Antibody variants against a bacterial cAMP-binding domain

The target is the cAMP-binding domain of CRP or of a regulatory subunit of cAMP-dependent protein kinases, from Pseudomonadota.

Target sequence: MIAIMLSPFFIALQNFADAKERKLAEGQVLFQQGDKVDALFLVVSGEIRLIRYQADGSSITLQRTQAGSVLAEASLYSYHYHCHALAQRATCVSALPKETVIKYLQTDPKFAFNWSGYLAREVQQARFRSELLSLKTVAARLDAWLNWQGQALPAKGEWKVLAEQLGVSAEALYREIARRS

Starting antibody Fv, numbered sequentially along each chain: VH: EVQLVESGGGLVQPGGSLRLSCAASGFTISDSDINWVRQAPGKGLEWVGEIGSENDLGTTHYAESVKGRFTISRDDSKNSLYLQMNSLKTEDTAVYYCARGVLYLALSDDPSYYENPWGQGTTVTVSS VL: DIVMTQTPLSLSVTPGQPASISCKSSQSLKTFLGVDLLNWVLQKPGQSPQRLIYEASKRDSGVPDRFSGSGSGTDFTLKISRVEAEDVGVYYCMQSLNGLTFGQGTKLEIK

Backbone model:
């Protein structure tokens, strides 16, 4: 199991003077599509899943946000949320008021620069994920993932989560891993 | 011991050019924002410009009075930075200092990051 | 541009007596982390400037405890509880939130 390390910038965001902590039970809604955007959120512990419902009533997971990540950062320039946010398990978030974040983006140059750096890293992650999903085989996706992470496979109990990240069935991933041993 | 040493000052005619150096010891110069500050004879301290740390991608900023004429650069291999001054004016006459910026989002166990020494300065005189 | 205003511009103080210098900024110097990026710098006669106080109230290493800084946001004060002969020079407040901007300086002299 990889130890969770929070970046210095995420730690600084947690110490935001106007931040307010919220605890969510499994399945509890943080916000709904159409709600007014008045905060962004830090996931301190647990996991938030962003979903959008389709016309046929099915849902698509847009993002899974775990501890050490910002949620709804793109919403700073939107009036209303465009998706639902649900706790996948017991979750603690820190809510940062939108107007206060915008104030410091305008008045604190070091904060603004580091915020931009955080967003640039999120773009790199999104681009990698898009590239990963364009690869045709489980083997190619797993190799790309390992190269990006610079690591060996995670523990066996985490392989179901890995399969989801690779966009493949658990059975297909297990078969590929077995082929490499 | 953290130390900054300025050099390269001298006498130059209006419209001329001069290059000042700032050599750092006791810390890696790219780990800090470094500022140029000047003091005209009998006057107070005036900020000239800065170069950001490596974490800030080495971005530069300048006072309006020198923008377009002065350029700050850094040479990591020599642990030094430079102030290239072009199109010099008589009002640029001053003692020039380099000074370490304040670290506020960098988390470090090295207590030298809180040291903020000023060098002895180097004198630039612009006159005909 | 952040404008820094110091008062008074000069002080003449009997040794052992207190001194107080005020500094006001045209905008808040408070960061996202809640710290104020206000510094106090002393330039003794014939010497380079040296920082005494950072983050409004924190003394640099080697600075005597008779120097204390206070204030928040836009209003700041440097106090010297007992002025000594070695304290003569020009005191500047300096913001470090966006670039560095200095007050006009306060010249401290001994009577």
């Amino acid at each position: 199991m990889i130890a969770i390390m929070l970046s210095p910038f995420f730690i600084a965001l947690q110490n935001f003077a106007d931040a307010k902590e919220r605890k969510l039970a499994e399945g509890q809604v943080l916000f709904q599509q159409g709600d007014k955007v008045d905060a962004l959120f830090l996931v301190v512990s647990g996991e938030i899943r962003l979903i959008r419902y389709q016309a046929d009533g099915s849902s698509i997971t847009l993002q899974r946000t775990q501890a050490g990540s910002v949620l709804a950062e793109a919403s700073l320039y939107s009036y209303h949320y465009h998706c639902h946010a649900l706790a996948q398990r017991a979750t603690c978030v820190s809510a940062l008021p939108k107007e206060t974040v915008i104030k410091y983006l305008q008045t604190d140059p070091k904060f603004a620069f580091n915020w931009s750096g955080y967003l640039a890293r999120e773009v790199q992650q999104a681009r990698f994920r898009s590239e990963l999903l364009s690869l045709k085989t489980v083997a190619a996706r797993l190799d790309a993932w390992l190269n990006w992470q610079g690591q060996a496979l995670p523990a066996k109990g985490e392989w179901k989560v890995l399969a989801e990240q690779l966009g493949v069935s658990a059975e297909a991933l297990y078969r590929e891993i077995a082929r490499r041993s | 011991e953290v130390q900054l040493v300025e050099s390269g000052g001298g006498l130059v005619q209006p419209g001329g050019s001069l290059r000042l150096s700032c050599a750092a010891s006791g810390f890696t110069i790219s780990d800090s924002d470094i500022n140029w500050v000047r003091q005209a004879p009998g006057k107070g301290l005036e900020w000239v410009g800065e170069i950001g740390s490596e974490n800030d991608l080495g971005t530069t900023h300048y006072a309006e009075s020198v923008k377009g004429r002065f350029t700050i650069s850094r040479d990591d291999s020599k642990n030094s930075l430079y102030l290239q001054m072009n199109s010099l004016k008589t009002e640029d006459t001053a003692v020039y200092y380099c000074a370490r910026g304040v670290l506020y989002l960098a988390l470090s166990d090295d207590p030298s990051y809180y040291e903020n020494p000023w060098g002895q300065g180097t004198t630039v005189t612009v006159s005909s | 541009d952040i404008v820094m205003t110091q008062t008074p511009l000069s002080l003449s103080v009997t040794p052992g007596q207190p001194a107080s210098i005020s500094c006001k900024s045209s905008q808040s110097l408070k960061t996202f982390l809640g710290v104020d990026l206000l510094n106090w710098v002393l330039q003794k006669p014939g010497q380079s400037p040296q920082r005494l106080i950072y983050e409004a109230s924190k003394r640099d290493s080697g600075v005597p405890d008779r120097f204390s800084g206070s204030g928040s946001g836009t209003d700041f004060t440097l106090k010297i509880s007992r002025v000594e002969a070695e304290d003569v020079g020009v005191y500047y407040c300096m913001q470090s939130l966006n670039g560095l901007t200095f007050g006009q300086g306060t010249k401290l002299e001994i009577k």

All structures and binding changes here are computed predictions, not laboratory measurements.

With the starting design as the reference, what does light-chain Phe32Lys do in CDR-L1?

Result: Predicted affinity falls sharply. Phe32 nestles among target Ala12, Leu13, Phe16, Tyr104 and Phe111, and its backbone hydrogen-bonds to target Asp108. With lysine, the antibody cannot be placed reliably, probably because a flexible, charged side chain is a poor substitute for a ring in this hydrophobic patch.

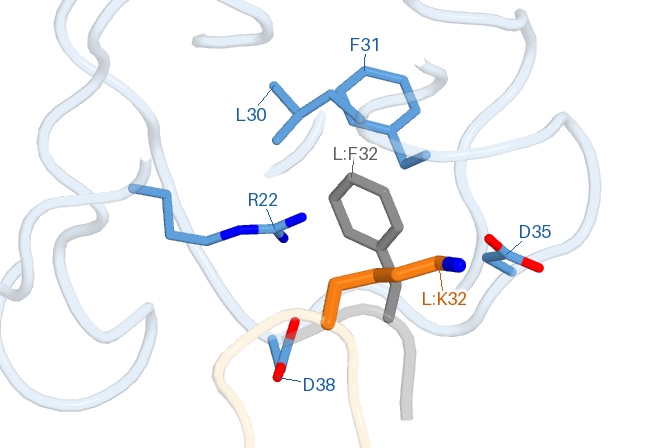
Light-chain Phe32Lys, with the old binder overlaid on the new pose, the old side chain gray, the new one orange and target Arg22, Leu30, Phe31, Asp35 and Asp38 blue. Each close-up shows one of several predicted models, with close polar atoms joined by dashes; the text counts only contacts that most of the models share.

How does heavy-chain Leu105Phe, in CDR-H3, compare with the same reference?

Result: The calculation strongly disfavors it. Leu105 rests against target Lys110, whereas the variant has no dependable binding geometry. The larger, rigid ring may not fit where leucine does.

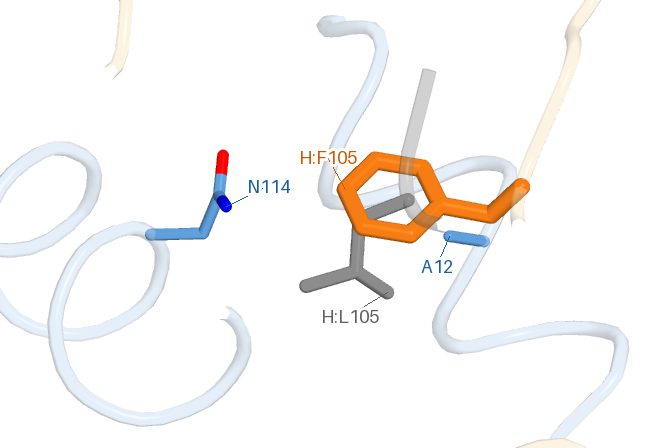
Heavy-chain Leu105Phe with target Ala12 and Asn114, the old binder overlaid on the new pose.

What follows from heavy-chain Leu107Met, further along that loop?

Result: Predicted affinity is essentially unchanged, and the reference stays. Leucine lies against target Pro8, while methionine only grazes Pro8 and Ile11. Loosening this contact seems to cost little.

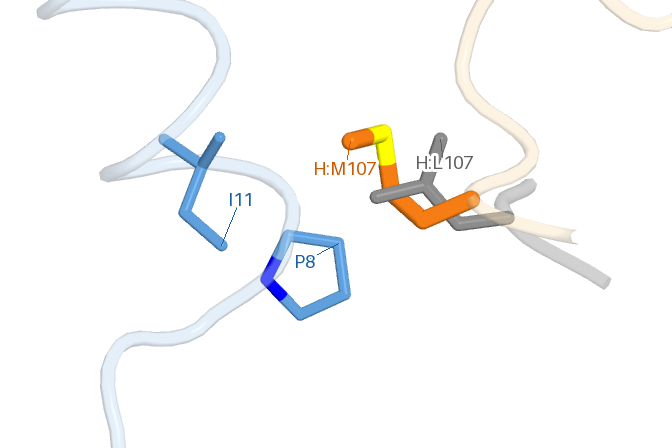
Heavy-chain Leu107Met with target Pro8 and Ile11.

What is the effect of heavy-chain Asp56Tyr in CDR-H2?

Result: Predicted affinity increases, and this variant becomes the reference. Aspartate forms a salt bridge with target Lys110. Tyrosine gives that up, but packs against target Lys110 and Phe113 and hydrogen-bonds to Asn114. A lysine offers a hydrocarbon stem as well as a charge, and a ring that covers it while reaching nearby helix residues appears to be worth more than the ion pair. Elsewhere, heavy-chain Leu107 meets target Ala12, and light-chain Phe32 gains a backbone hydrogen bond with target Ala17.

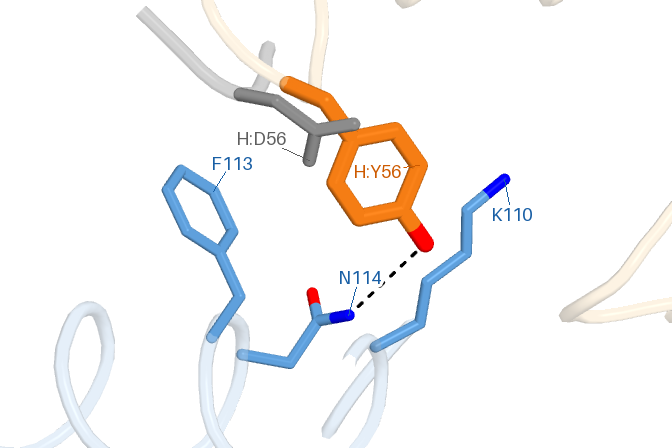
Heavy-chain Asp56Tyr with target Lys110, Phe113 and Asn114.

How does heavy-chain Tyr56Gln + Tyr104Asp fare?

Result: The modelled interaction gets much weaker, so both tyrosines stay. Gln56 retains only the contact with target Phe113. Heavy-chain Tyr104 lies against target Asp108 and Lys110 and hydrogen-bonds to Asp108 and the Phe111 backbone, while its replacement makes no lasting contact. Aspartate is shorter and may be repelled by Asp108, although the cost cannot be divided between the two mutations.

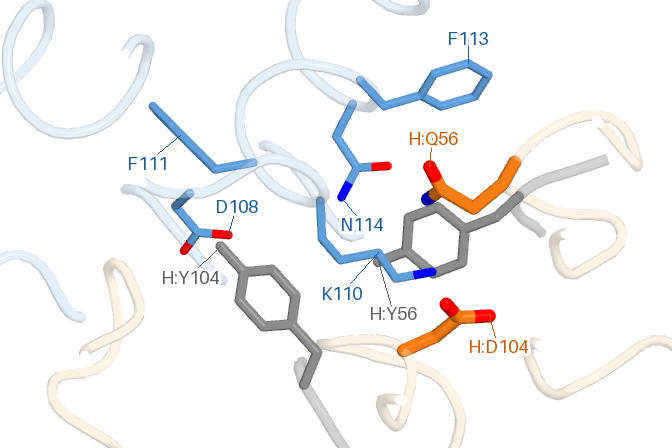
Heavy-chain Tyr56Gln + Tyr104Asp with target Asp108, Lys110, Phe111, Phe113 and Asn114.

What happens with heavy-chain Tyr56Asp + light-chain Phe32Tyr?

Result: The pair is expected to hurt and is set aside. Asp56 restores the salt bridge to target Lys110 but lacks the hydrogen bond to Asn114. Tyr32 keeps the contacts of phenylalanine, though neighboring light-chain Leu33 loses target Ala12. Undoing Asp56Tyr could explain the decline alone, leaving the effect of the added hydroxyl at position 32 uncertain.

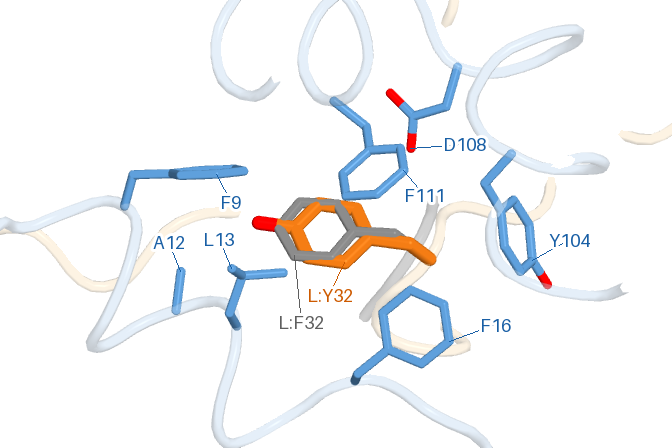
Light-chain Phe32Tyr with target Phe9, Ala12, Leu13, Phe16, Tyr104, Asp108 and Phe111.

What about heavy-chain Tyr56Pro + light-chain Ser96Asp?

Result: Predicted affinity decreases greatly, and neither mutation is kept. No trustworthy complex emerges, so the new contacts are unknown. Proline removes the ring that meets target Lys110 and Phe113 and may distort CDR-H2. Ser96, in CDR-L3, has no stable target contact, but a charge there could also disturb its loop.

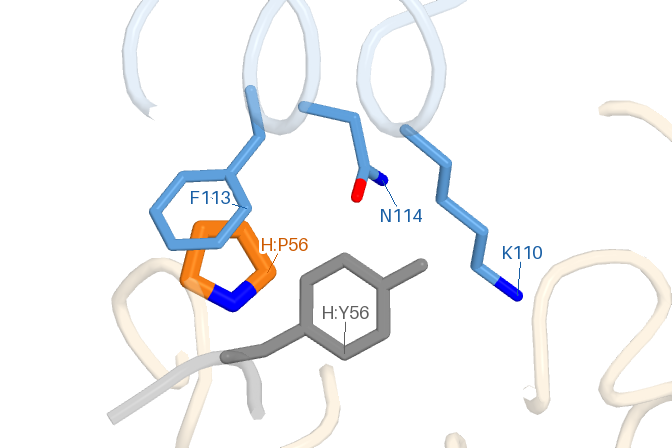
Heavy-chain Tyr56Pro with target Lys110, Phe113 and Asn114.

How does heavy-chain Leu103Asp, in CDR-H3, affect the design?

Result: It is favored by the calculation and joins the reference. Leucine has no persistent target contact, while aspartate just reaches target Lys110, suggesting an attraction between opposite charges. The surroundings shift too. Heavy-chain Leu105 gains packing with target Lys110 and Asn114, and light-chain Phe32 trades target Ala12 for Leu96, while heavy-chain Tyr104 and Leu107 lose target Lys110 and Ala12, respectively. Some of the benefit may therefore be indirect.

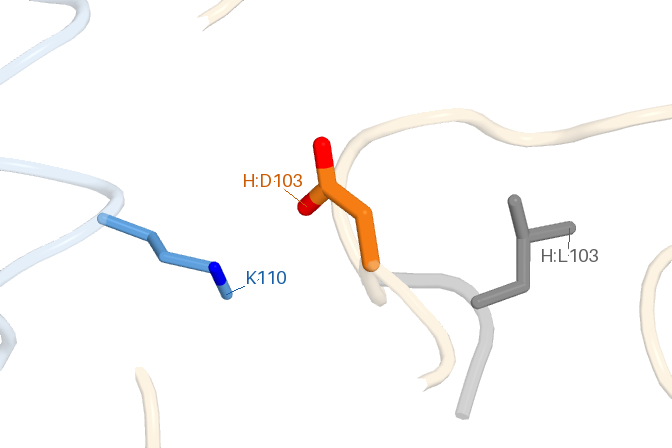
Heavy-chain Leu103Asp with target Lys110.

What does the charge reversal heavy-chain Glu54Arg do in CDR-H2?

Result: Predicted affinity holds level, and the reference keeps glutamate. Neither side chain consistently reaches the target, which probably explains why charge matters so little here.

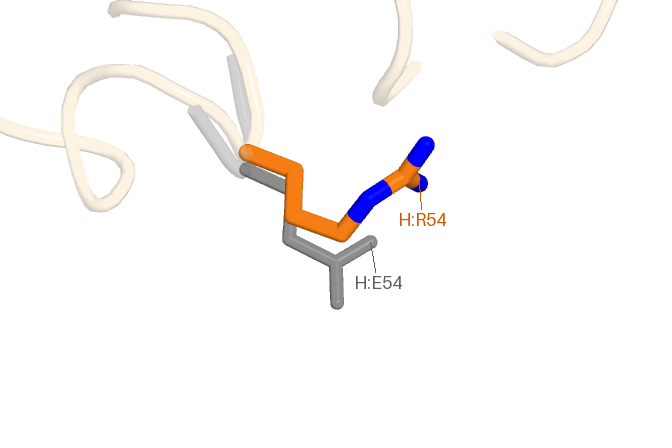
Heavy-chain Glu54Arg, with no target residue close enough to draw.

How does heavy-chain Leu57Phe, also in CDR-H2, compare?

Result: The modelled interaction is about as strong as before, so leucine stays. Both residues sit against target Phe113. Either hydrophobic side chain seems adequate, with no evident reward for pairing two aromatic rings.

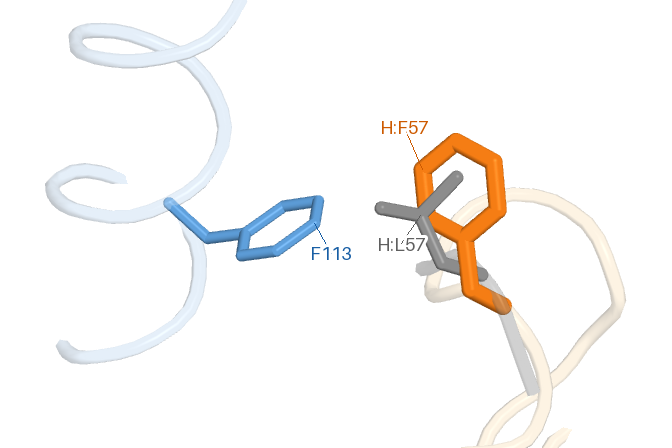
Heavy-chain Leu57Phe with target Phe113.

What comes of light-chain Lys30Leu + Leu97Ile?

Result: Predicted affinity falls, leaving the reference unchanged. Position 30, in CDR-L1, only brushes target Tyr104 with either residue. In CDR-L3, Leu97 fits against target Asp108 and Pro109, whereas isoleucine merely skims those two and Thr107. Branching closer to the backbone may spoil that fit, though the pair does not isolate this effect.

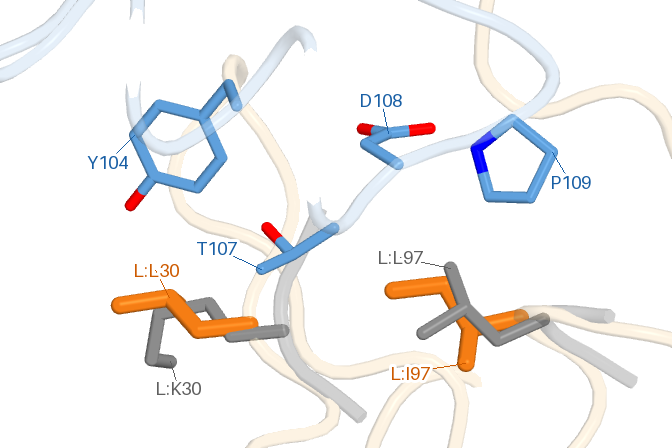
Light-chain Lys30Leu + Leu97Ile with target Tyr104, Thr107, Asp108 and Pro109.

Where does heavy-chain Asp103Thr + light-chain Leu97Val rank?

Result: The calculation disfavors it heavily, and it is dropped. Threonine loses the negative charge and the slight contact with target Lys110. Valine, shorter than leucine and branched like isoleucine, loses target Asp108 and makes only glancing contact with Thr107 and Pro109. Both mutations plausibly contribute.

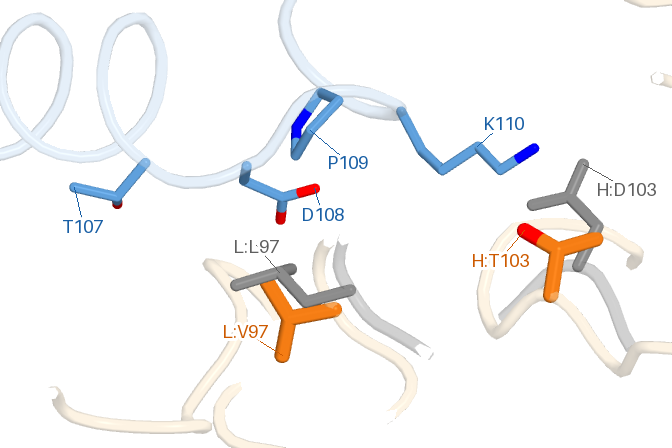
Heavy-chain Asp103Thr + light-chain Leu97Val with target Thr107, Asp108, Pro109 and Lys110.

What does heavy-chain Asp103Trp do by itself?

Result: Predicted affinity decreases, so aspartate remains. Despite its size, tryptophan finds no steady hold on the target. Among other shifts, heavy-chain Tyr104 loses packing with target Asp108, and heavy-chain Leu105 with target Asn114. Leucine and tryptophan both rank below aspartate here, suggesting that a small acidic residue near target Lys110 suits the position better than hydrophobic bulk.

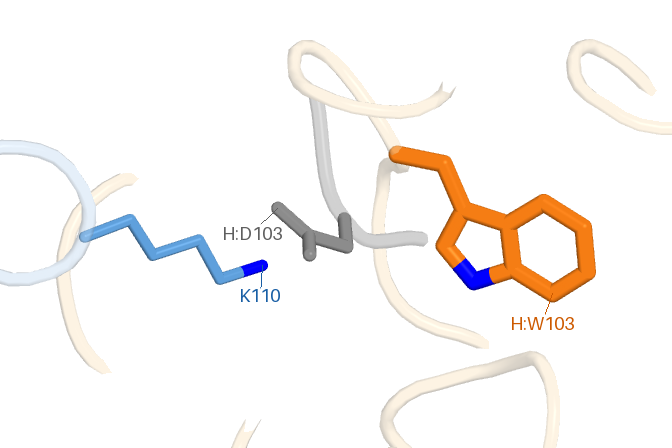
Heavy-chain Asp103Trp with target Lys110.

What happens with heavy-chain Val102Tyr + light-chain Lys30Asp?

Result: Predicted affinity rises, and both mutations enter the reference. Where Lys30 hardly meets target Tyr104, Asp30 packs against it, hydrogen-bonds to it and forms a salt bridge with target Lys103. The reversal may turn repulsion between two lysines into attraction. In CDR-H3, Tyr102 lightly touches target Lys110, where valine has no regular contact, and heavy-chain Leu105 loses target Asn114. The contacts point toward Asp30, but neither mutation is tested alone, so the gain belongs to the pair.

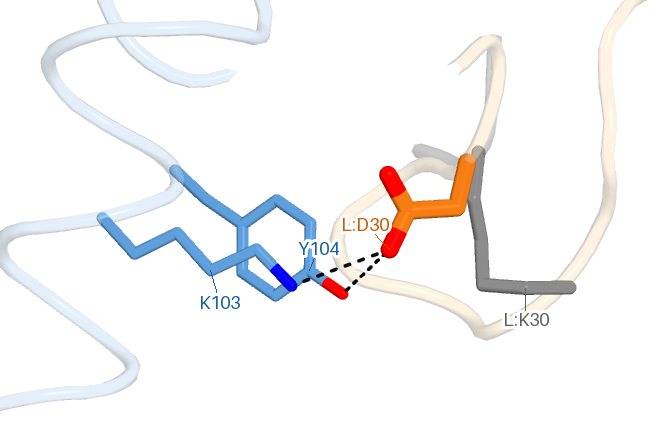
Light-chain Lys30Asp with target Lys103 and Tyr104.

How does light-chain Phe32Trp fare against this reference?

Result: The modelled interaction gets weaker, and phenylalanine is retained. Tryptophan occupies the same hydrophobic patch, adding target Phe9, Ala12 and a backbone hydrogen bond with Ala17, but losing Leu96 and the backbone hydrogen bond to Asp108. Packing also lapses between heavy-chain Tyr104 and target Asp108, and between light-chain Leu97 and target Pro109. The bigger ring seems to make room for itself at the expense of the grip on that target loop.

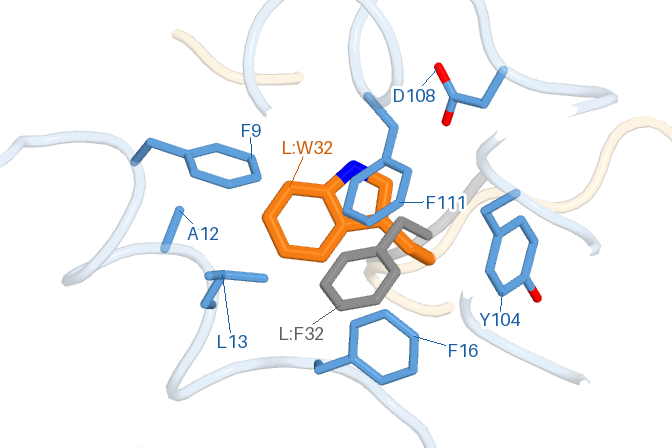
Light-chain Phe32Trp with target Phe9, Ala12, Leu13, Phe16, Tyr104, Asp108 and Phe111.

What is the effect of heavy-chain Asp33Ser in CDR-H1?

Result: Predicted affinity scarcely moves, and the reference stands. Serine gives up a salt bridge with target Lys110, and heavy-chain Asp103 also stops packing against that lysine. The contacts do not explain why these losses cost so little.

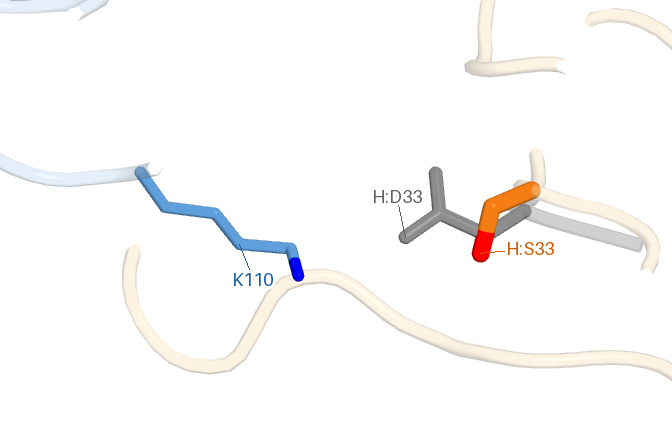
Heavy-chain Asp33Ser with target Lys110.

What follows when heavy-chain Tyr104Phe removes a hydroxyl from CDR-H3?

Result: The mutation is expected to hurt, so tyrosine stays. Tyrosine both packs against and hydrogen-bonds to target Asp108, while phenylalanine only grazes Asp108 and Lys110. Light-chain Phe32 also loses its backbone hydrogen bond to target Asp108, though it picks up target Ala12 and Ala17. The hydroxyl probably helps hold both chains in position against this loop.

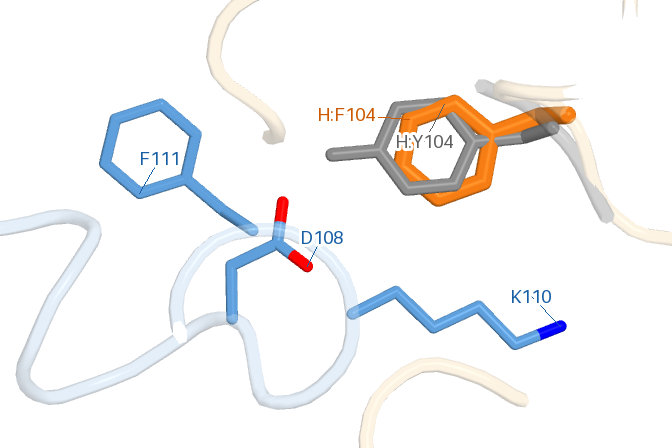
Heavy-chain Tyr104Phe with target Asp108, Lys110 and Phe111.

The best design of the series carries heavy-chain Asp56Tyr + Val102Tyr + Leu103Asp and light-chain Lys30Asp. Its predicted affinity is far above that of the starting design, and its interface is modelled with confidence.

Final sequence: VH: EVQLVESGGGLVQPGGSLRLSCAASGFTISDSDINWVRQAPGKGLEWVGEIGSENYLGTTHYAESVKGRFTISRDDSKNSLYLQMNSLKTEDTAVYYCARGYDYLALSDDPSYYENPWGQGTTVTVSS VL: DIVMTQTPLSLSVTPGQPASISCKSSQSLDTFLGVDLLNWVLQKPGQSPQRLIYEASKRDSGVPDRFSGSGSGTDFTLKISRVEAEDVGVYYCMQSLNGLTFGQGTKLEIK

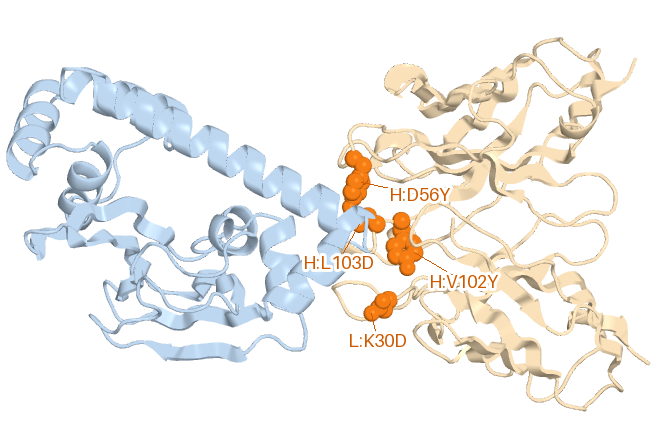
The whole final complex, with the target pale blue, the binder pale orange and side chains that differ from the start as orange spheres.

The predictions favor a binder that fills the target's hydrophobic patch and holds the loop from Asp108 to Lys110. Light-chain position 32 is best served by phenylalanine, set among target Leu13, Phe16, Leu96, Tyr104 and Phe111. At the loop, the preferred residues are heavy-chain Tyr104, with its hydroxyl for target Asp108, and apparently leucine at light-chain 97 and heavy-chain 105. Tyrosine at heavy-chain 56 spans target Lys110, Phe113 and Asn114, while heavy-chain 57 accepts leucine or phenylalanine.

Aspartate is favored near the target's lysines at heavy-chain 103 and, in combination with heavy-chain Tyr102, at light-chain 30. A salt bridge does not guarantee a predicted gain, however: the one at heavy-chain 33 is dispensable, and the one at heavy-chain 56 is outdone by tyrosine. The calculations argue against lysine or tryptophan at light-chain 32, hydrophobic bulk at heavy-chain 103, and phenylalanine at heavy-chain 104 or 105. Paired mutations suggest, less firmly, avoiding isoleucine or valine at light-chain 97, glutamine or proline at heavy-chain 56, and aspartate at heavy-chain 104.